# Editing a helical minibinder against HssR

The target was the heme response regulator HssR from Alicyclobacillaceae: MTIKALLVEDEENFRQMLQVYLQANGISVIEAENGSQAKEILAQGNFDVIILDIMMPVMDGFAFLEQYTGTIPILVISAKSQTEDKLRGFQFGIDDYLTKPFDLRELVARIQVLVRRSNGNMEMERPMGTFLLDRDTWKLIVQGKEMILTPKEFEILDILFHRPERVFTRDELLIQVWGNEHDGDERVVDTHVKNIREKFRKAHITFSPIETVWGVGYRFGGSEK

The starting design was a 63-residue minibinder: MDEIDREARELFMKYFAKWLKAYLEVRKEADPDERRELDRRFRETTEDAFRIFKERYREERRR

Structure prediction before any mutation:
Amino acid sequence: MTIKALLVEDEENFRQMLQVYLQANGISVIEAENGSQAKEILAQGNFDVIILDIMMPVMDGFAFLEQYTGTIPILVISAKSQTEDKLRGFQFGIDDYLTKPFDLRELVARIQVLVRRSNGNMEMERPMGTFLLDRDTWKLIVQGKEMILTPKEFEILDILFHRPERVFTRDELLIQVWGNEHDGDERVVDTHVKNIREKFRKAHITFSPIETVWGVGYRFGGSEK
Amino acid sequence: MDEIDREARELFMKYFAKWLKAYLEVRKEADPDERRELDRRFRETTEDAFRIFKERYREERRR
């Protein structure tokens, strides 16, 4: 019932605010002031999620990520979205990324999604750490298998993966992926989703990467086919 | 406003200060549409956070 989180944040006031809010929303929090303390705590206990502020003054957050070899999903908090920092985080296998200021309700929702996907309750909800999406190399590795995607297929998955609870309309995906190349046919999105699903099926991956939300659009994840 | 509620607000504002600073920095560089949405989300989450914080603070003071 209660989600257990390790919160790594060096600023006491911000850490206390998050702890109070998270506890009120059914998330039990153990606090760490830095990456070294977080490592000690992880050696002594189990957690459902790690919440990591990488903007800690001593750059301790990236050092922690570089050395982290566990399977607990990591949600990174950052002060400002920077493409380079975001890509670095994902290359270290983080599962989600939030920039300050964020909606605290969004923080709770993202934690719940990460925990649900990393548990073993549904066979297709694998830990996000085994789904590696790398924009620099255009590579997707799922369950140890490298997936070959077209650029548009990759971009669709990239958008959905980084907002896994959000349902994107076909028009939103069309605009974000095709932009100025857009010729107005939303059905091209359906075609690419179909091709992505087929590639996962042919690779014998038990996880379905894209859920259709009838009447609305598409979301990351879904039932096994 | 009673004394416990005043104490809770003062402490919340202390905890909230860094959150507010981050909001203002992002807001300063946002265009009008982004600013409108940012302001809405900030207001809603702040009100929710303060409500939760005040309730917890009052419970701890009642012992």
């Amino acid at each position: 019932m209660t989600i257990k989180a390790l919160l790594v944040e060096d600023e006491e006031n911000f850490r206390q605010m998050l702890q109070v809010y998270l506890q009120a929303n059914g998330i039990s929090v153990i606090e760490a002031e830095n990456g070294s303390q977080a490592k000690e705590i992880l050696a002594q206990g189990n957690f459902d999620v790690i919440i990591l502020d990488i903007m800690m003054p001593v750059m301790d957050g990236f050092a922690f990520l570089e050395q982290y070899t566990g399977t607990i999903p990591i949600l990174v908090i950052s002060a400002k979205s920077q493409t380079e920092d975001k890509l670095r985080g994902f290359q270290f296998g983080i599962d989600d990324y939030l920039t300050k200021p964020f909606d605290l309700r969004e923080l709770v929702a993202r934690i719940q999604v990460l925990v649900r996907r990393s548990n073993g309750n549904m066979e297709m909800e694998r830990p996000m750490g085994t789904f590696l999406l790398d924009r620099d190399t255009w590579k997707l590795i799922v369950q140890g298998k490298e997936m070959i995607l077209t650029p548009k297929e990759f971009e669709i998955l990239d958008i959905l993966f980084h907002r896994p609870e959000r349902v994107f309309t076909r028009d939103e995906l069309l605009i974000q992926v095709w932009g100025n190349e857009h010729d107005g046919d939303e059905r091209v999105v359906d075609t690419h989703v179909k091709n992505i699903r087929e590639k996962f099926r042919k690779a014998h991956i038990t996880f379905s990467p894209i859920e259709t939300v009838w009447g609305v659009g598409y979301r990351f994840g879904g039932s096994e086919k | 406003m009673d004394e416990i509620d005043r104490e809770a607000r003062e402490l919340f504002m202390k905890y909230f200060a860094k959150w507010l600073k981050a909001y203002l920095e992002v807001r300063k560089e946002a265009d009008p549409d982004e600013r409108r949405e940012l302001d809405r989300r900030f207001r809603e989450t702040t009100e929710d956070a303060f409500r939760i914080f005040k309730e917890r603070y009052r419970e701890e003071r009642r012992r």

The site comprised a helical stretch of the target from N13 to A24 and a segment from T99 to R105, which runs from a strand through a loop into another helix. It mixed nonpolar side chains, such as F14, M17 and P101, with charged ones, such as K100, D103 and R105.

All structures and outcomes here are predictions, with no binding measurements behind them. The starting design, which could not be placed reliably on the target, served as the first lead.

## Round 1: F16H/E44S/A49F

F16H/E44S/A49F was predicted to be harmful. Like the starting design, the variant lacked a reliable binding position, so no contacts could explain the difference.

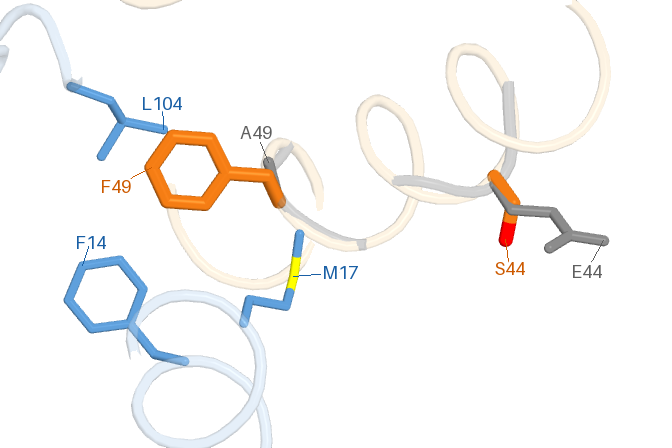
A49F and E44S near target F14, M17 and L104, with the old binder overlaid on the new pose; old side chains are gray, new ones orange and target residues blue. These views use one predicted model apiece and draw its polar contacts as dashes; the description keeps to bonds found in a majority of the models.

## Round 2: Y15L/K18S/W19Q

Y15L/K18S/W19Q made a far better predicted binder and became the current lead. The binder's first helix now had a defined seat. L15 lay against target N13, Q16 and M17, while S18 touched target F14 and hydrogen-bonded to K100. Q19 fitted against target F14, P101 and F102 and hydrogen-bonded to the F102 backbone. All three side chains had shrunk, which may have let the helix approach, though their contributions could not be separated.

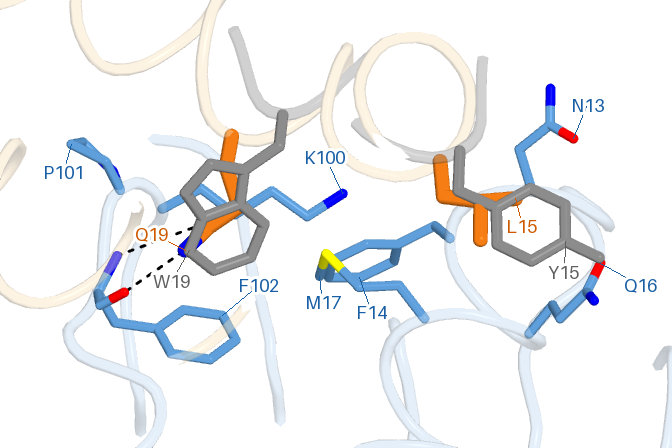
W19Q and Y15L with target N13, F14, Q16, M17 and K100 to F102.

## Round 3: T45K/A49V/R56L

T45K/A49V/R56L was predicted to be very damaging, and the binding position became uncertain. In the current lead's second helix, T45 hydrogen-bonded to target D103 and the L104 backbone, A49 met target Y21, and R56 met target V20. A long lysine or branched valine may have crowded this face.

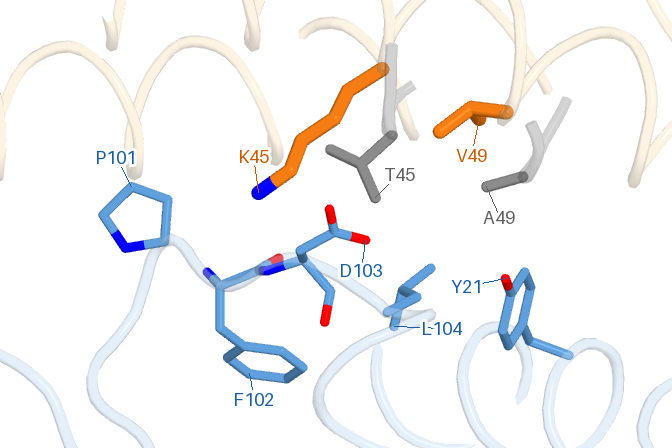
T45K and A49V, overlaid on the earlier pose, with target Y21 and P101 to L104.

## Round 4: S18R/D48E/F53I

S18R/D48E/F53I was far inferior by the score. R18 formed salt bridges with target E9 and D53, but it gave up serine's hydrogen bond to target K100 and put a positive charge near that lysine. E48 still touched target Y21, yet lost aspartate's hydrogen bond to it and the contact with target R105. I53 only grazed the target. The new salt bridges evidently did not compensate.

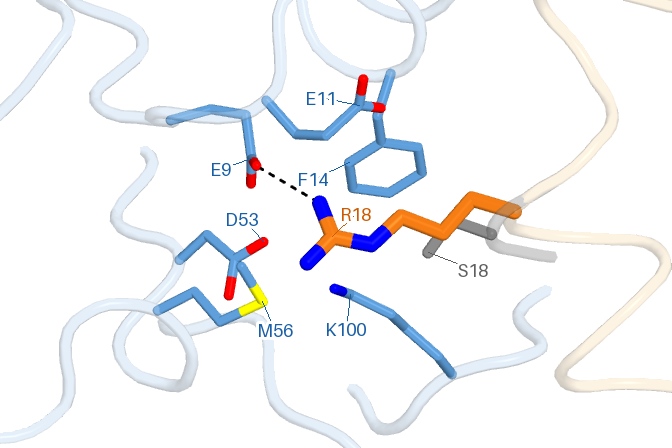
S18R among target E9, E11, F14, D53 and K100.

## Round 5: F16I/Q19Y/A49I

F16I/Q19Y/A49I was predicted to be strongly deleterious. I16 kept the contact with target M17, Y19 kept the hydrogen bond to the target F102 backbone, and I49 reached beyond target Y21 to M17 and L104. However, binder S18 and F42 lost their contacts, with F42 leaving target P101. Added bulk at 19 and 49 may have changed how the helices sat.

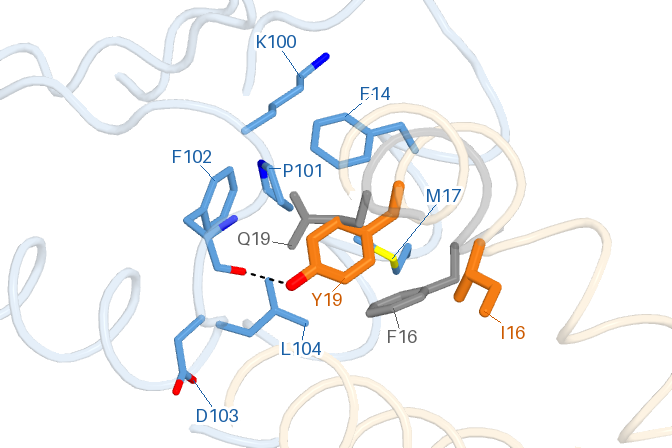
Q19Y and F16I beside target F14, M17 and K100 to L104.

## Round 6: K14R/D48G/I52L

K14R/D48G/I52L gave a much poorer predicted binder, with no dependable placement. Binder K14 had only brushed target N13, whereas D48 and I52 both held target Y21. Glycine removed the side chain that hydrogen-bonded to this tyrosine, and it also tends to weaken helices, making D48G a plausible cause.

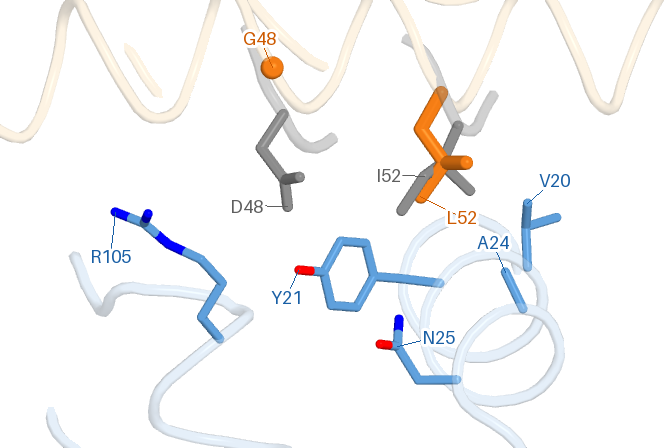
I52L and D48G, overlaid on the earlier pose, near target V20, Y21, A24 and R105.

## Round 7: Q19F/A22M/E29Q

Q19F/A22M/E29Q was predicted to be harmful. F19 touched the same target residues as glutamine, but its nonpolar ring could not hydrogen-bond to the F102 backbone. M22 extended past target K100 and P101 to A79, while binder S18 and F42 lost their contacts. Position 29 made no lasting contact in either form.

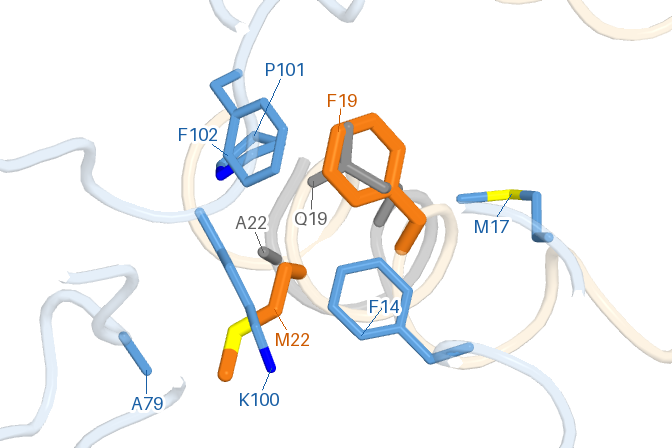
Q19F and A22M with target F14, A79 and K100 to F102.

## Round 8: A22I/E44S

A22I/E44S was inferior by the score. I22 retained target K100, but both it and binder Q19 lost target P101, suggesting that the branched side chain fitted the loop poorly. Binder S18 traded target F14 and K100 for a hydrogen bond to E11. On the second helix, S44 replaced glutamate's salt bridge to target R105 with a hydrogen bond.

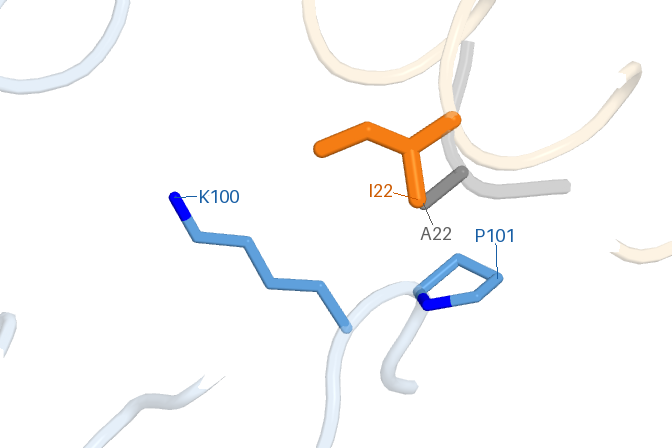
A22I beside target K100 and P101.

## Round 9: Q19H/A22H

Q19H/A22H was predicted to be neutral, and the current lead stayed. H19 lost target F14 but preserved the hydrogen bond to the F102 backbone, as a polar ring can. H22 exchanged target P101 for A79. Alanine was therefore not the only workable residue at 22, at least alongside H19.

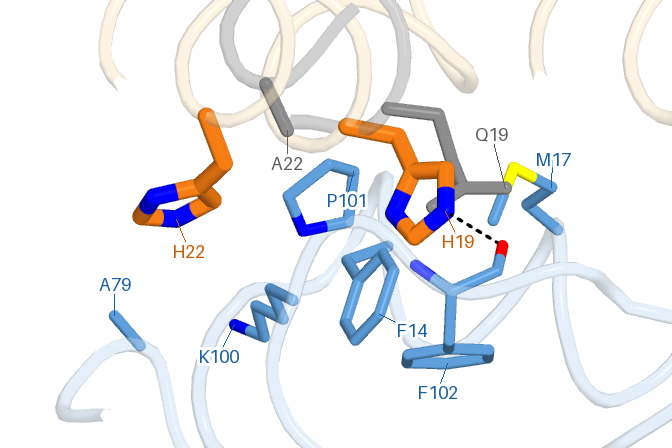
Q19H and A22H with target F14, A79 and K100 to F102.

## Round 10: Q19G/Y23M

Q19G/Y23M was predicted to be severely damaging and left the binder without a clear seat. Glycine removed the packing and hydrogen bonding of Q19, while methionine replaced the ring that had rested on target P101. Aromatic rings pair well with proline, so either loss could have mattered.

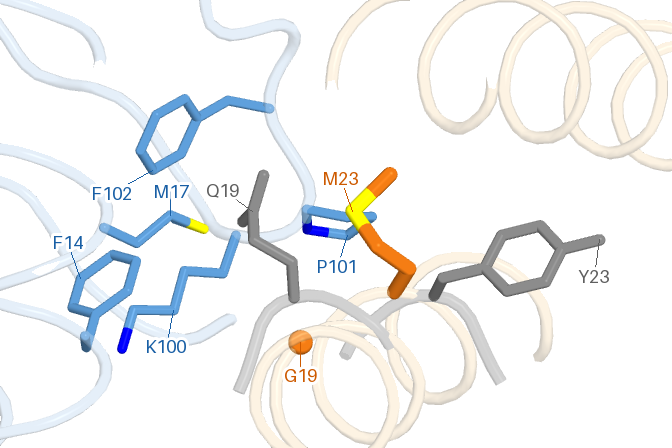
Q19G and Y23M, overlaid on the earlier pose, near target F14, P101 and F102.

## Round 11: Q19K/A22Q/E44D

Q19K/A22Q/E44D was a far poorer predicted binder and could not be placed reliably. Lysine brought a charge to the largely nonpolar patch around target F14 and P101, and glutamine added bulk near target K100. The shorter D44 may also have struggled to reach target R105.

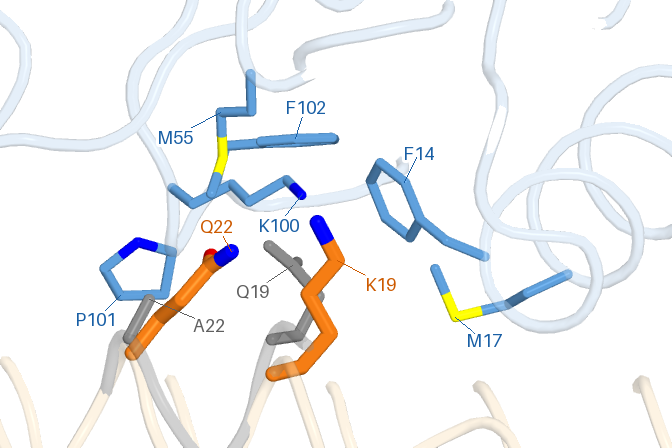
Q19K and A22Q, overlaid on the earlier pose, near target F14 and K100 to F102.

## Round 12: V26R/T45A

V26R/T45A was predicted to be beneficial and became the current lead. V26 had barely reached target P101, and R26 made no lasting contact. A45 still lay against target D103, though threonine's hydrogen bonds to D103 and the L104 backbone were gone. Meanwhile, binder D48 gained a salt bridge with target R105. Alanine, small and favorable in helices, may have allowed a better fit.

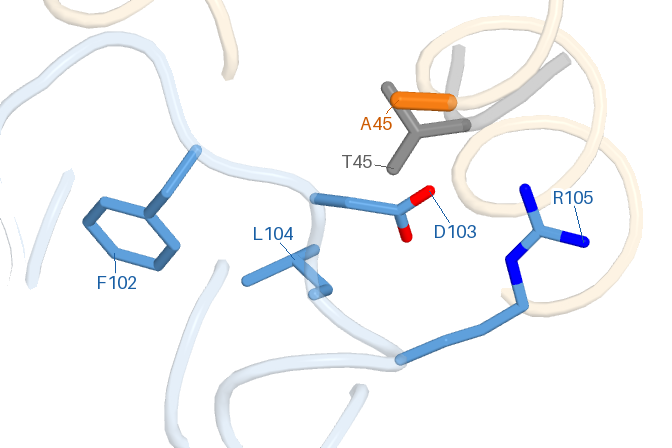
T45A beside target F102, D103, L104 and R105.

## Round 13: K28P/I52V

K28P/I52V was predicted to be harmless but brought no clear gain, so it was not kept. V52 maintained isoleucine's contact with target Y21. Proline often disrupts helices, but position 28 was off the interface both before and after.

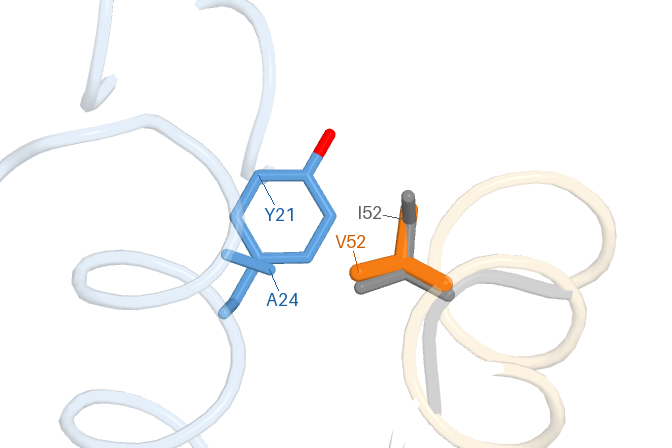
I52V with target Y21 and A24.

## Round 14: Q19E/A22E/R56K

Q19E/A22E/R56K was predicted to be highly deleterious, with no trustworthy pose. Glutamate resembles glutamine in shape, but its charged carboxylate cannot donate a hydrogen bond and may have been costly to bury against the target's loop. E22 added another charge nearby, and K56 replaced the arginine lying on target V20.

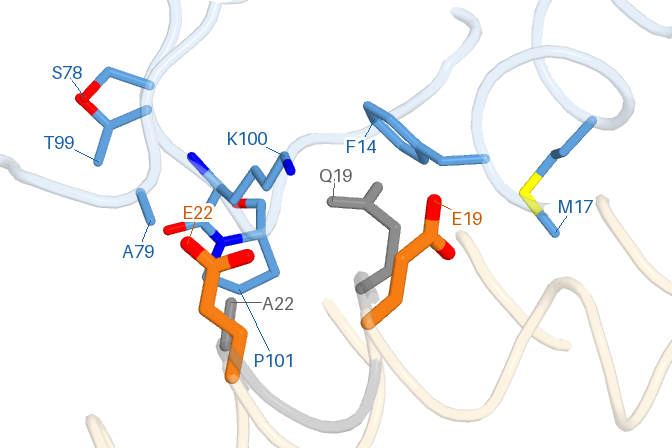
Q19E and A22E, overlaid on the earlier pose, near target F14, A79, K100 and P101.

## Round 15: S18V/A45Y/A49N

S18V/A45Y/A49N was far inferior by the score. V18 touched target E11, F14 and K100 but could not make serine's hydrogen bond. Y45 reached target F102 as well as D103, while binder Q19 lost its packing against F102. N49 put a polar amide against the nonpolar target L104. Three small residues had grown, so crowding was a reasonable explanation.

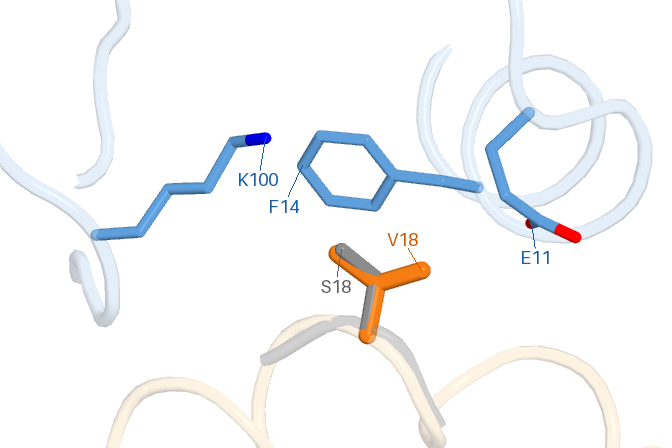
S18V near target E11, F14 and K100, with the old binder overlaid on the new pose.

## Round 16: F12Y/L15F/F16R

F12Y/L15F/F16R was predicted to be very harmful. The binder shifted, with F15 meeting target F14, M17 and L104 where leucine had met N13, Q16 and M17. Y12 only grazed target M17, and R16 lost phenylalanine's contact with it. Despite new contacts elsewhere, binder Q19 left target F14, A22 left target P101, and D48 lost its hydrogen bond to target Y21.

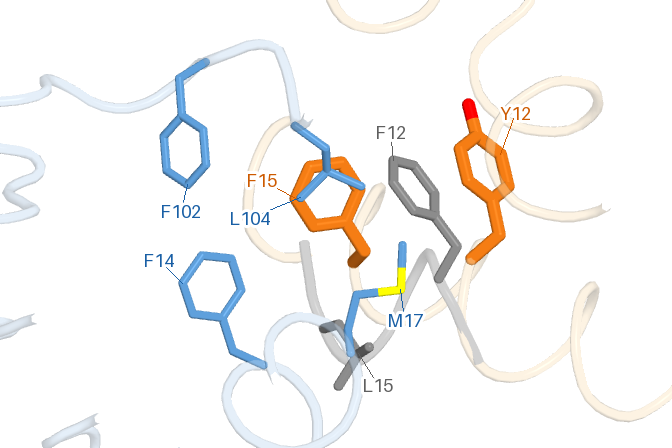
L15F and F12Y near target F14, M17, F102 and L104, with the old binder overlaid on the new pose.

## Round 17: F16W/F50W/I52V

F16W/F50W/I52V was predicted to be advantageous and was carried forward. W16 retained target M17 and also reached L104, and binder F53 now packed against target M17. Binder S18 lost its contacts and Q19 its packing against target F102, without preventing the gain. Position 50 stayed off the interface, and V52 kept target Y21, as in the neutral round 13. Wider nonpolar coverage by W16 was thus the likeliest explanation, although it was not tested alone.

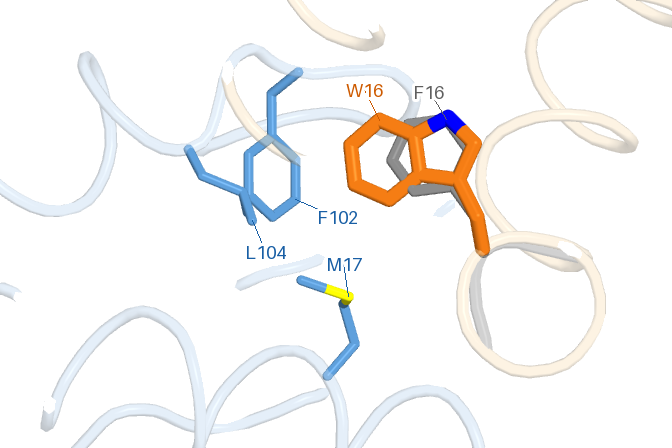
F16W with target M17, F102 and L104, with the old binder overlaid on the new pose.

## The resulting design

The best design combined Y15L/K18S/W19Q, V26R/T45A and F16W/F50W/I52V: MDEIDREARELFMKLWASQLKAYLERRKEADPDERRELDRRFREATEDAWRVFKERYREERRR

It was a far better predicted binder than the start, and its interface was modelled with confidence.

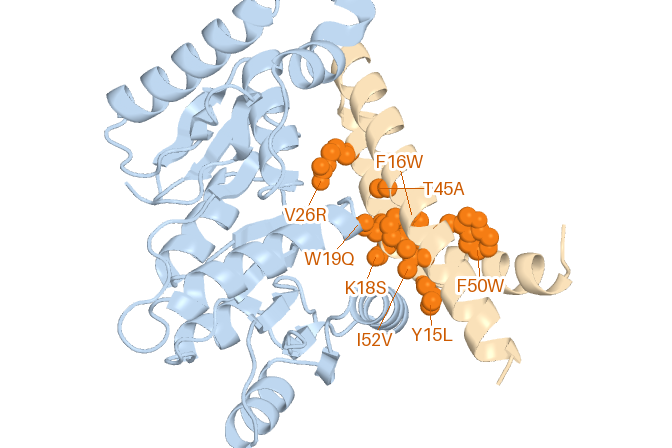
The final complex, with the target pale blue, the binder pale orange and side chains that differ from the start as orange spheres.

## What the predictions favor

Because edits always came in groups, these preferences are inferences. The predictions favor nonpolar cover for target M17, supplied by binder F12, L15, W16 and F53, with the large ring at 16 also reaching target L104.

Binder position 19 suits an uncharged polar residue, glutamine or possibly histidine, that can hydrogen-bond to the target F102 backbone. Glycine, charged residues, phenylalanine and tyrosine appeared there only in poorer predicted binders, even though tyrosine kept that bond. Nearby, binder A22, Y23 and F42 surround target P101, and R26 hydrogen-bonds to the target K100 backbone in the final model.

On the second helix, the predictions favor aspartate at 48 to engage target Y21 and R105, valine or isoleucine at 52 against target Y21, and arginine at 56 to meet target V20 and Q23.

Small residues are favored at binder 18, 45 and 49. Bulky ones are best avoided there, since the extra contacts they made never came with better predicted binding.